Target, the bacterial sulfur carrier protein ThiS: MIRVNDKFTVRWRPGMTIRDLLNELKFTFPRLVIAVNGEVIPRDDWETYELQDGDEVKVIHMTAGG

Starting design, an antibody Fv with a heavy chain (HC) and a light chain (LC), each numbered sequentially: VH: QVQLVQSGAEVKKPGSSVKVSCKASGGSILVNPISWVRQAPGQGLEWMGWIALFFDQRNYAQKFQGRVIITADESSNTAYMELNSLKSEDTAVYYCAKHFTIRSSPSSKRAVHPLLIWGQGTMVTVSS VL: DIVLTQTPLSLPVSLGDQASISCRSSQSLVDDDGNTVLHWYLQKPGQSPKLLIYKASNRASGVPDRFSGSGSGTDFTLKISRVEAEDLGVYFCSQNLEDNVFTFGAGTKLELK

Predicted starting complex, target first:
Amino acid sequence: MIRVNDKFTVRWRPGMTIRDLLNELKFTFPRLVIAVNGEVIPRDDWETYELQDGDEVKVIHMTAGG
Amino acid sequence: QVQLVQSGAEVKKPGSSVKVSCKASGGSILVNPISWVRQAPGQGLEWMGWIALFFDQRNYAQKFQGRVIITADESSNTAYMELNSLKSEDTAVYYCAKHFTIRSSPSSKRAVHPLLIWGQGTMVTVSS
Amino acid sequence: DIVLTQTPLSLPVSLGDQASISCRSSQSLVDDDGNTVLHWYLQKPGQSPKLLIYKASNRASGVPDRFSGSGSGTDFTLKISRVEAEDLGVYFCSQNLEDNVFTFGAGTKLELK
């Protein structure tokens, strides 16, 4: 299970990437910041960064200006 | 895909300073850590430092500590490297490079950051 | 600082040859989790460096499978199974075992005989 924003969990599977997680959550906002276990993972790396069971993910939606 | 475009070549006198810019497109520098690496003519690569703007963190190679200032401006999506007290030995091509962030190992919570996307380079010549 | 020593410094080849480039580290590049933090870059003439191999053996996106990396601890090898003209240039190994600290080997120039 992957914990998201300290609020809910998403079912983990082998090979699951950050992009897969965002697709399951249907997050399409252009100004998202993703941190995995306190490490910010840039958008370019979401396709290749594989999540593991027990990961803690923070999804931060940045509004206009910042 | 992030792309990095650097400012043009510069000729400087000893004792002066240079500030090289690195404009990103296709992604925000807020969340993309940027390193600076230089290469003297006919020589190898030398890492100078990096900036992680989201955490307001910077780290400099000990050789450049006190002479290099690495900054970034989110509104212009541009990183900067300023090198002070220039000497002829500072003649080099200066690159900015974006890190590629991957998990250190399947069981690790840490990441590793090899350099993936490089700017085109900026030639800085220091001569009298 | 961790010192990386590459051998040879120059490697003349014919197209189609197998090539092998060595990188030796002054200390182990294996982190606390058993992961090796050594990377390989190619700089073609007149171009910026490009990432080839990360974590000793993983090919970066778009890198042909004729490139392979191996090794652990202090001794690392980059192999090219069949050299092509586009493979010519200078190869650098690099490490960042300690977060926020990078060093590079001096480079190995792969060039035609």

Every structure below, and every verdict on whether a change strengthened, weakened or preserved binding, came from computation; nothing was measured.

## HC F55K

This mutant changed F55, in CDR-H2, to lysine. The change was predicted to be helpful, and K55 was carried into the reference. The starting model gave no trustworthy placement on ThiS, so what F55 had been doing was unknown. In the new model, the K55 side chain hydrogen-bonded to the backbone of the target's G38 and lay against its V40. A likely reason is that lysine can offer both a polar end and a carbon chain, whereas phenylalanine has no side-chain group for hydrogen bonding.

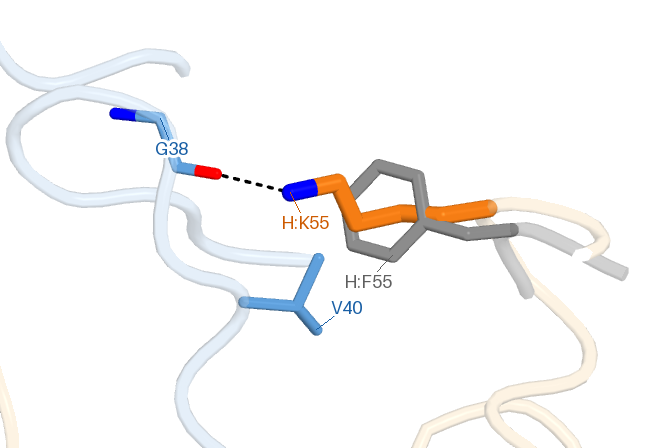
HC F55K beside G38 and V40 of the target, with the old side chain in gray, the new one in orange and the target's residues in blue. Here and below, any dashes link polar atoms that lie close in one sampled model; a bond that most other predictions lack is treated as absent in the text.

## HC T101I

Here T101, in CDR-H3, became isoleucine. Again the prediction was helpful, and I101 joined the reference. T101 had met the target only through its backbone, in a hydrogen bond to D45. I101 kept that bond and added side-chain contact with the target's E39 and P42. The gain probably reflects the larger, fully nonpolar side chain, which covered more of the target than threonine had.

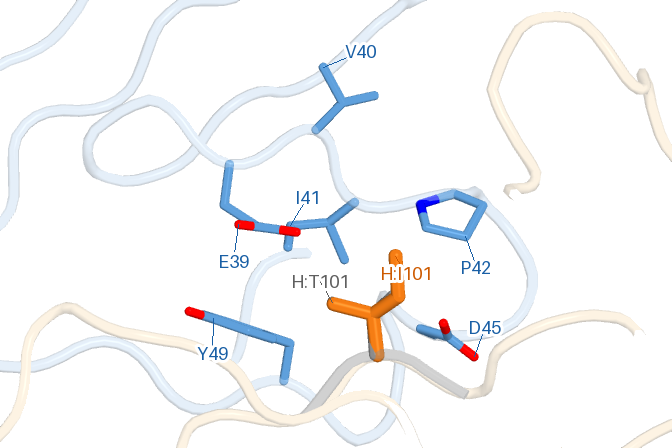
HC T101I, with E39, V40, I41, P42, D45 and Y49 of the target drawn.

## HC A111G

A111, also in CDR-H3, was cut back to glycine. The change was predicted to be harmless, neither better nor worse in any clear way, so the reference kept A111. The alanine had rested against the target's E39; G111 instead made a backbone hydrogen bond to the same residue. Elsewhere, I101 gained contact with the target's Y49, while HC V2 lost a backbone hydrogen bond to D44. These exchanges may simply have offset one another.

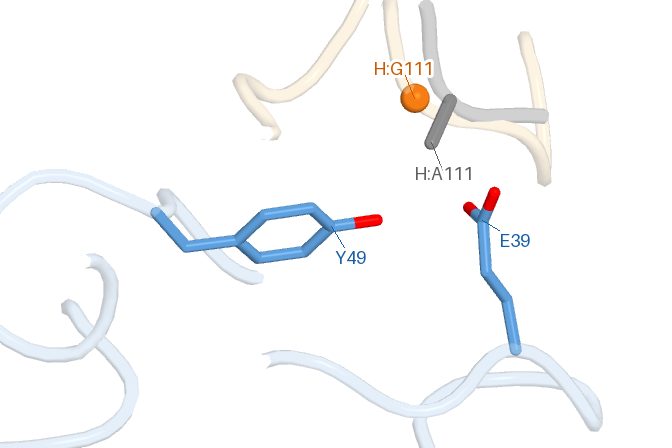
HC A111G, with E39 and Y49 of the target drawn.

## HC F100W and R103Y

Two CDR-H3 changes were made together: F100 to tryptophan and R103 to tyrosine. The pair was predicted to be strongly harmful, and the reference stood. In it, F100 packed against the target's D45. R103 did more: it lay along Y49 and Q52, hydrogen-bonded through its side chain to the backbone of E50, and formed a salt bridge with D55. The mutant had no reliable placement. Tyrosine carries no positive charge to pair with D55, which may have contributed, but the two changes could not be separated.

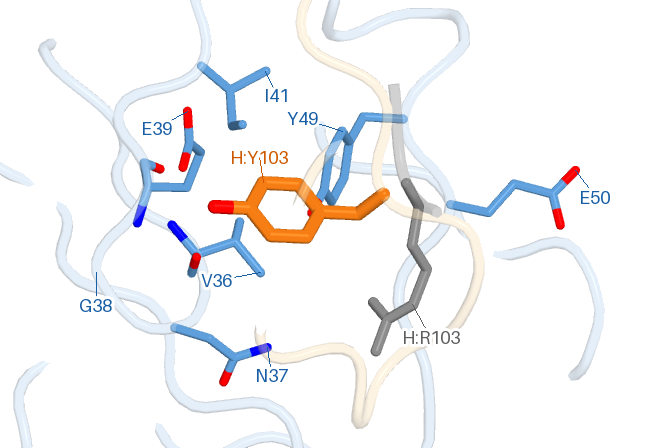
HC R103Y laid onto the earlier design's pose, with V36, N37, G38, E39, I41, Y49 and E50 of the target drawn.

## HC R103K

This mutant changed R103 alone, to lysine, which keeps the positive charge. Even so, it was predicted to be strongly harmful, and R103 stayed. The contacts at stake were the same ones with Y49, Q52, E50 and D55 of the target, and the new model no longer placed the antibody with confidence. Charge alone was evidently not enough in the prediction. Arginine's larger charged group, better able to serve several partners at once, may be what mattered.

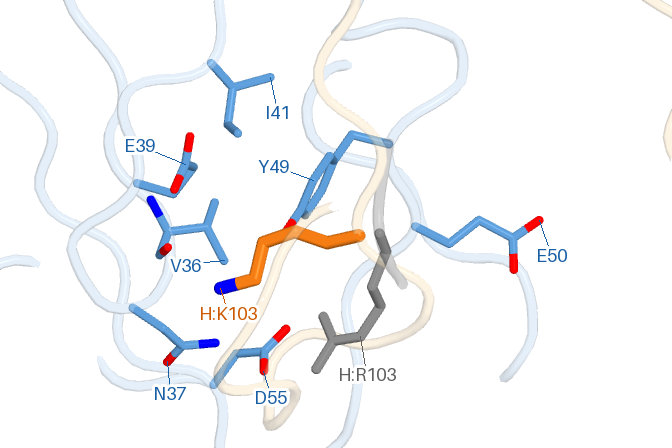
HC R103K laid onto the earlier design's pose, with V36, N37, E39, I41, Y49, E50 and D55 of the target drawn.

## HC F100I

F100 was changed by itself to isoleucine. The outcome was predicted to be strongly harmful, so F100 remained. Its one listed contact was packing against the target's D45, and the mutant's pose could not be trusted. Isoleucine is nonpolar too, but it is smaller and lacks the aromatic ring, which may be part of the reason. A single contact does not fully explain so large a loss.

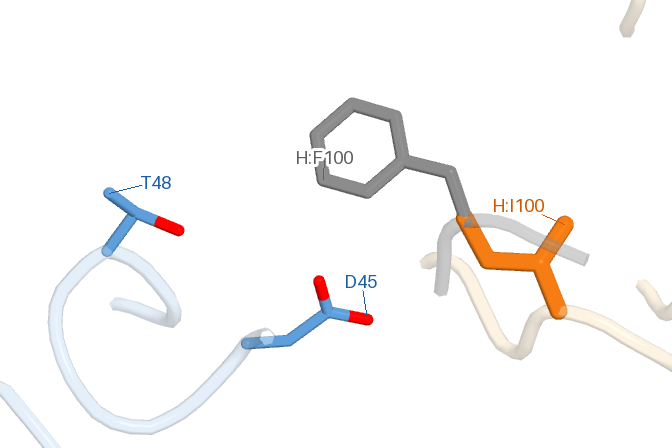
HC F100I, with D45 and T48 of the target drawn.

## HC R110F

In this mutant R110, further along CDR-H3, became phenylalanine. It was predicted to be strongly harmful and was not kept. The contacts offered little explanation, since R110 only grazed the target's Y49. The mutant's placement was uncertain. One possibility is that the lost positive charge mattered, because this face of ThiS carries several acidic residues.

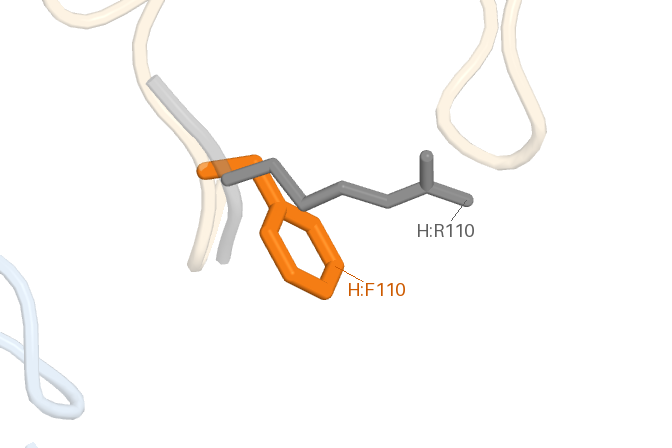
HC R110F laid onto the earlier design's pose, with no target residue close enough to be drawn.

## HC R110I

The same arginine was next changed to isoleucine. This too was predicted to be strongly harmful, and R110 stayed in the reference. Its slight contact with the target's Y49 again seemed too small to account for the result, and again no dependable pose emerged. Phenylalanine and isoleucine differ in shape, but both are uncharged, so the idea that R110's charge was useful remained open.

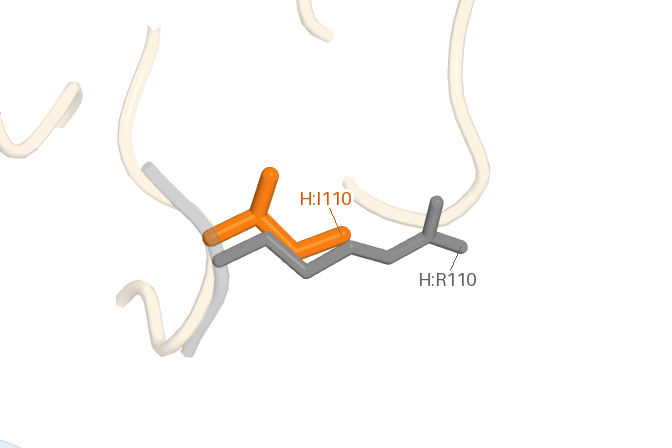
HC R110I laid onto the earlier design's pose, with no target residue close enough to be drawn.

## HC A52L and A111G

A52, in CDR-H2, became leucine while A111 became glycine. Together they were predicted to be helpful, and both entered the reference. A52 had made no steady contact; L52 packed against the target's V40, a plausible gain for a larger nonpolar side chain. G111 made its backbone hydrogen bond to E39, and I101 reached Y49, as both had when A111G was tried alone. HC K98 also gained contact with D44, while HC V31 lost P42. Since A111G alone had been harmless in the same reference, the benefit depended on A52L, either by itself or in combination with G111.

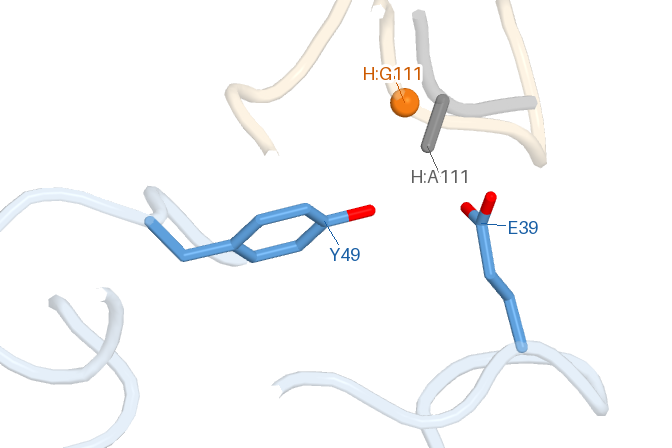
HC A111G, with E39 and Y49 of the target drawn.

## HC F54S

F54, in CDR-H2, was replaced by serine. The change was predicted to be strongly harmful, and the reference kept F54. That phenylalanine had packed against V33, V40, I60 and M62, a nonpolar patch on the target. With serine, the model lost its confident placement. The likely reason is simple: serine is small and polar, and cannot fill the same nonpolar space.

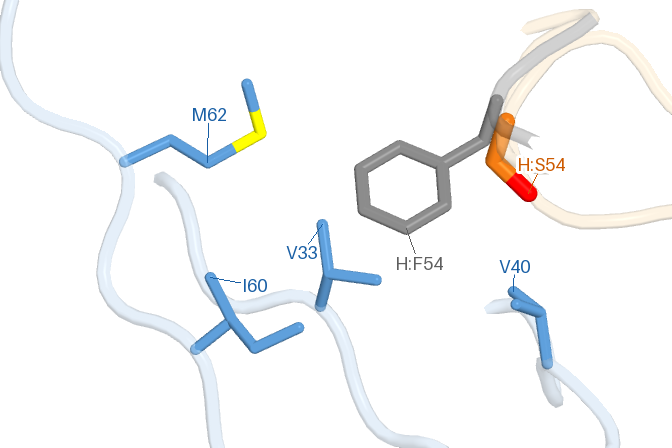
HC F54S laid onto the earlier design's pose, with V33, V40, I60 and M62 of the target drawn.

## HC G111K

The new glycine at 111 was changed to lysine, with a strongly harmful prediction. G111 stayed. Its backbone had been hydrogen-bonded to the target's E39, and the mutant gave no pose worth trusting. Lysine's charge is opposite to that of E39, yet this brought no predicted benefit. Alanine and glycine had fared alike here, so the sheer size of lysine may have been the problem.

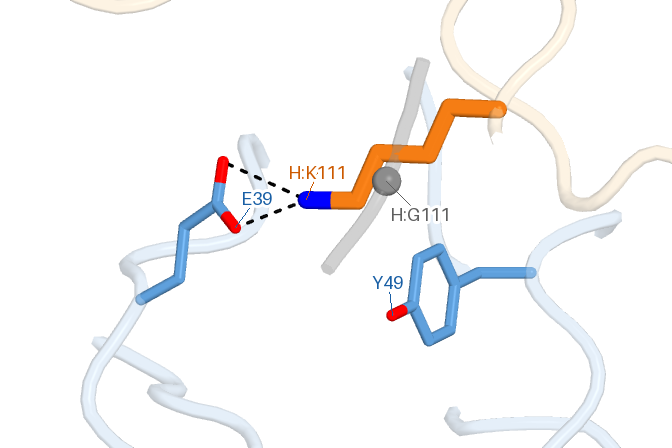
HC G111K, with E39 and Y49 of the target drawn.

## HC F100K and R110F

F100 became lysine and R110 became phenylalanine. The pair was predicted to be plainly harmful, though less severely than several earlier mutants, and was not carried forward. K100 kept F100's packing on the target's D45 and added a salt bridge to it, plus a hydrogen bond to T48. F110 packed against E39, where R110 had only brushed E39 and Y49. V31 regained P42, but I101 lost Y49. On contacts alone the mutant looked respectable, so they did not explain the decline, and neither change could be singled out.

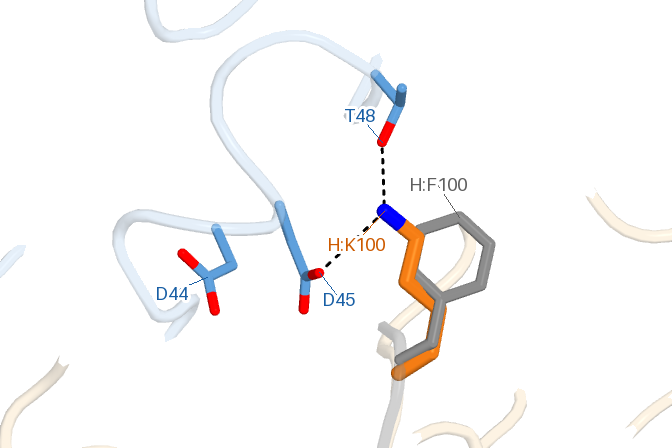
HC F100K, with D44, D45 and T48 of the target drawn.

## HC F54Y, K98R, K109Y and R110N

Four changes were made at once, one in CDR-H2 and three in CDR-H3. The combination was predicted to be strongly harmful, and the reference was unchanged. F54 had packed on the target's V33, V40, I60 and M62; K98 had touched D44 and formed a salt bridge with D45; K109 had lain against N37; R110 had grazed E39 and Y49. None of this survived in a reliable model. Tyrosine's hydroxyl may have suited the nonpolar patch poorly, but the blame could not be divided among the four.

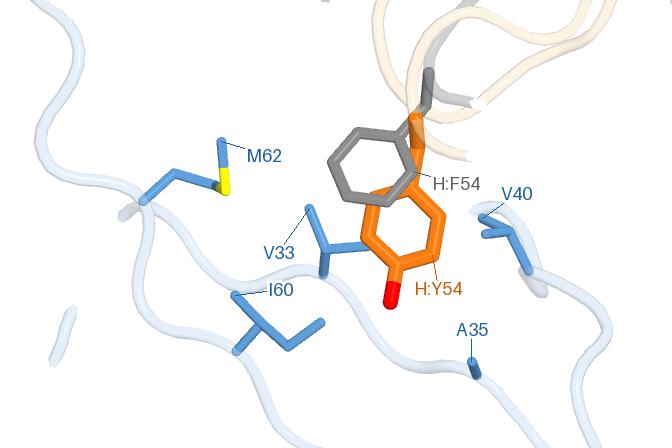
HC F54Y, with V33, A35, V40, I60 and M62 of the target drawn.

## HC P33H, S104N and S107N with LC N35D

This mutant changed P33 in CDR-H1, S104 and S107 in CDR-H3, and N35 in CDR-L1. It was predicted to be helpful, and all four changes entered the reference. None of the original residues had made steady contact with ThiS, and afterwards only N104 came near it, lightly, at E50. Elsewhere, V31 regained P42, while L52 lost V40 and K98 lost D44. R103's hydrogen bond with E50 now ran backbone to backbone. The contacts did not explain the gain, and no single change could be credited.

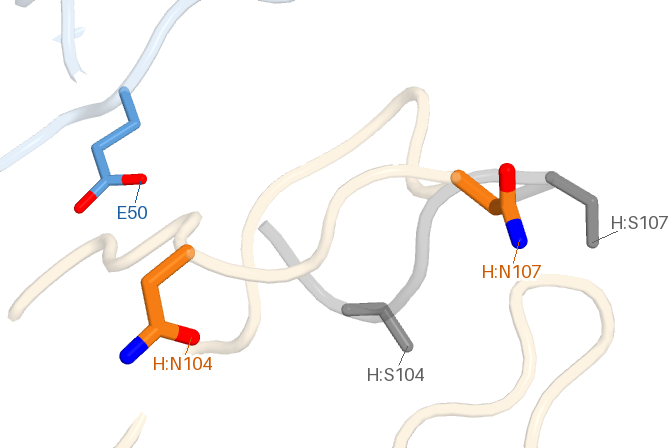
HC S104N and S107N, with the old binder laid onto the new pose and E50 of the target drawn.

## HC V31F, F100N, P106T and H113V

V31 in CDR-H1 became phenylalanine, and three CDR-H3 residues changed with it. The set was predicted to be strongly harmful and was dropped. F31 still packed on the target's V33, V40 and P42, and T106 touched Q52 as lightly as P106 had. N100 replaced packing on D45 with a hydrogen bond. V113 lost H113's hydrogen bond to E39, as expected of a nonpolar side chain. K98 and R103 gained contacts, but K55 lost both G38 and V40, and F54 lost V33. Which change drove the decline remained unclear.

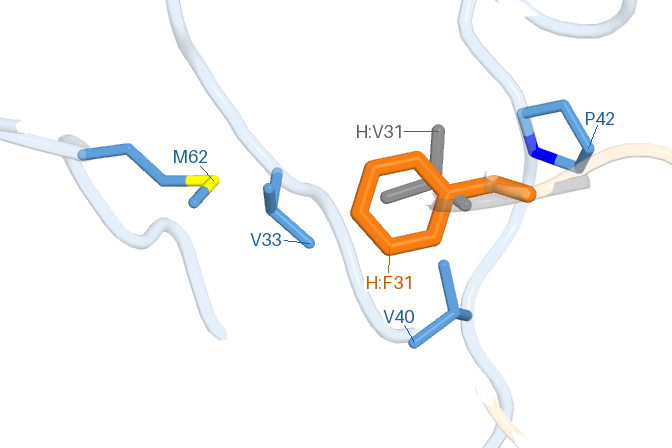
HC V31F, with V33, V40, P42 and M62 of the target drawn.

## HC K98L and I101L

K98 and I101, both in CDR-H3, were changed to leucine. The pair was predicted to be strongly harmful, so both original residues stayed. K98 had formed a salt bridge with the target's D45; I101 had packed on I41 and Y49 while its backbone hydrogen-bonded to D45. The mutant lacked a dependable pose. Leucine cannot form the salt bridge, which may have weighed more than the modest swap at 101, but the two were not tested apart.

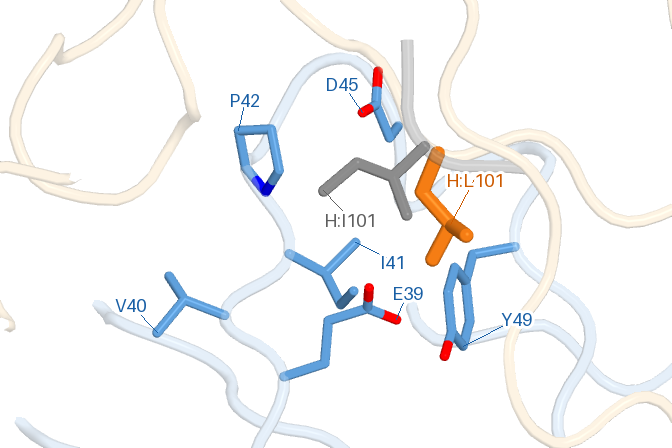
HC I101L laid onto the earlier design's pose, with E39, V40, I41, P42, D45 and Y49 of the target drawn.

## The best design and what ThiS favored

The best design was the reference formed when HC P33H, S104N, S107N and LC N35D were added. It was predicted to be far better than the start: VH: QVQLVQSGAEVKKPGSSVKVSCKASGGSILVNHISWVRQAPGQGLEWMGWILLFKDQRNYAQKFQGRVIITADESSNTAYMELNSLKSEDTAVYYCAKHFIIRNSPNSKRGVHPLLIWGQGTMVTVSS VL: DIVLTQTPLSLPVSLGDQASISCRSSQSLVDDDGDTVLHWYLQKPGQSPKLLIYKASNRASGVPDRFSGSGSGTDFTLKISRVEAEDLGVYFCSQNLEDNVFTFGAGTKLELK

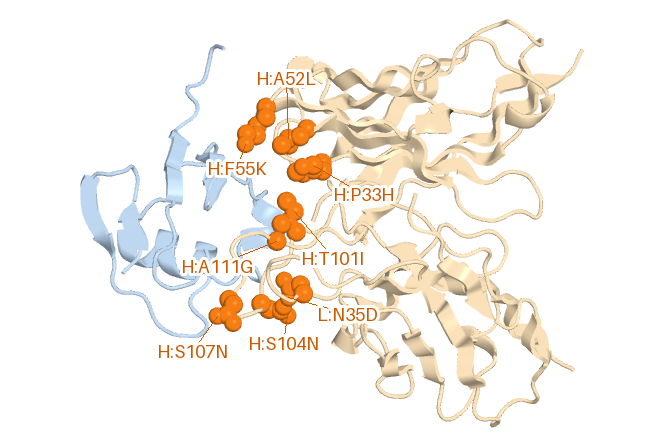
The whole final complex, with the target in pale blue, the binder in pale orange and the side chains that differ from the start as orange spheres.

The predictions favored a binder that met ThiS through its heavy chain; the final model showed no light-chain contacts. In CDR-H2, position 54 called for a large nonpolar side chain against V33 and V40. Serine failed there alone, and tyrosine failed in company. Lysine was favored over phenylalanine at 55, and leucine at 52 probably helped, although its contact with V40 did not persist.

In CDR-H3, the clearest demand was for arginine at 103, facing Y49, Q52, E50 and D55; even lysine was a poor substitute. Phenylalanine was favored at 100: isoleucine failed alone, while tryptophan, lysine and asparagine failed only alongside other changes. Isoleucine at 101 improved on threonine. Position 111 accepted alanine or glycine but not bulky lysine.

Arginine at 110 was worth keeping despite its few contacts, since both uncharged replacements tried alone were strongly harmful. Lysine at 98 suited acidic D45, and histidine at 113 could hydrogen-bond to E39, though both were tested only in combinations. The predictions thus advise against trimming the nonpolar contact at 54, removing positive charge near the acidic residues, or adding bulk at 111.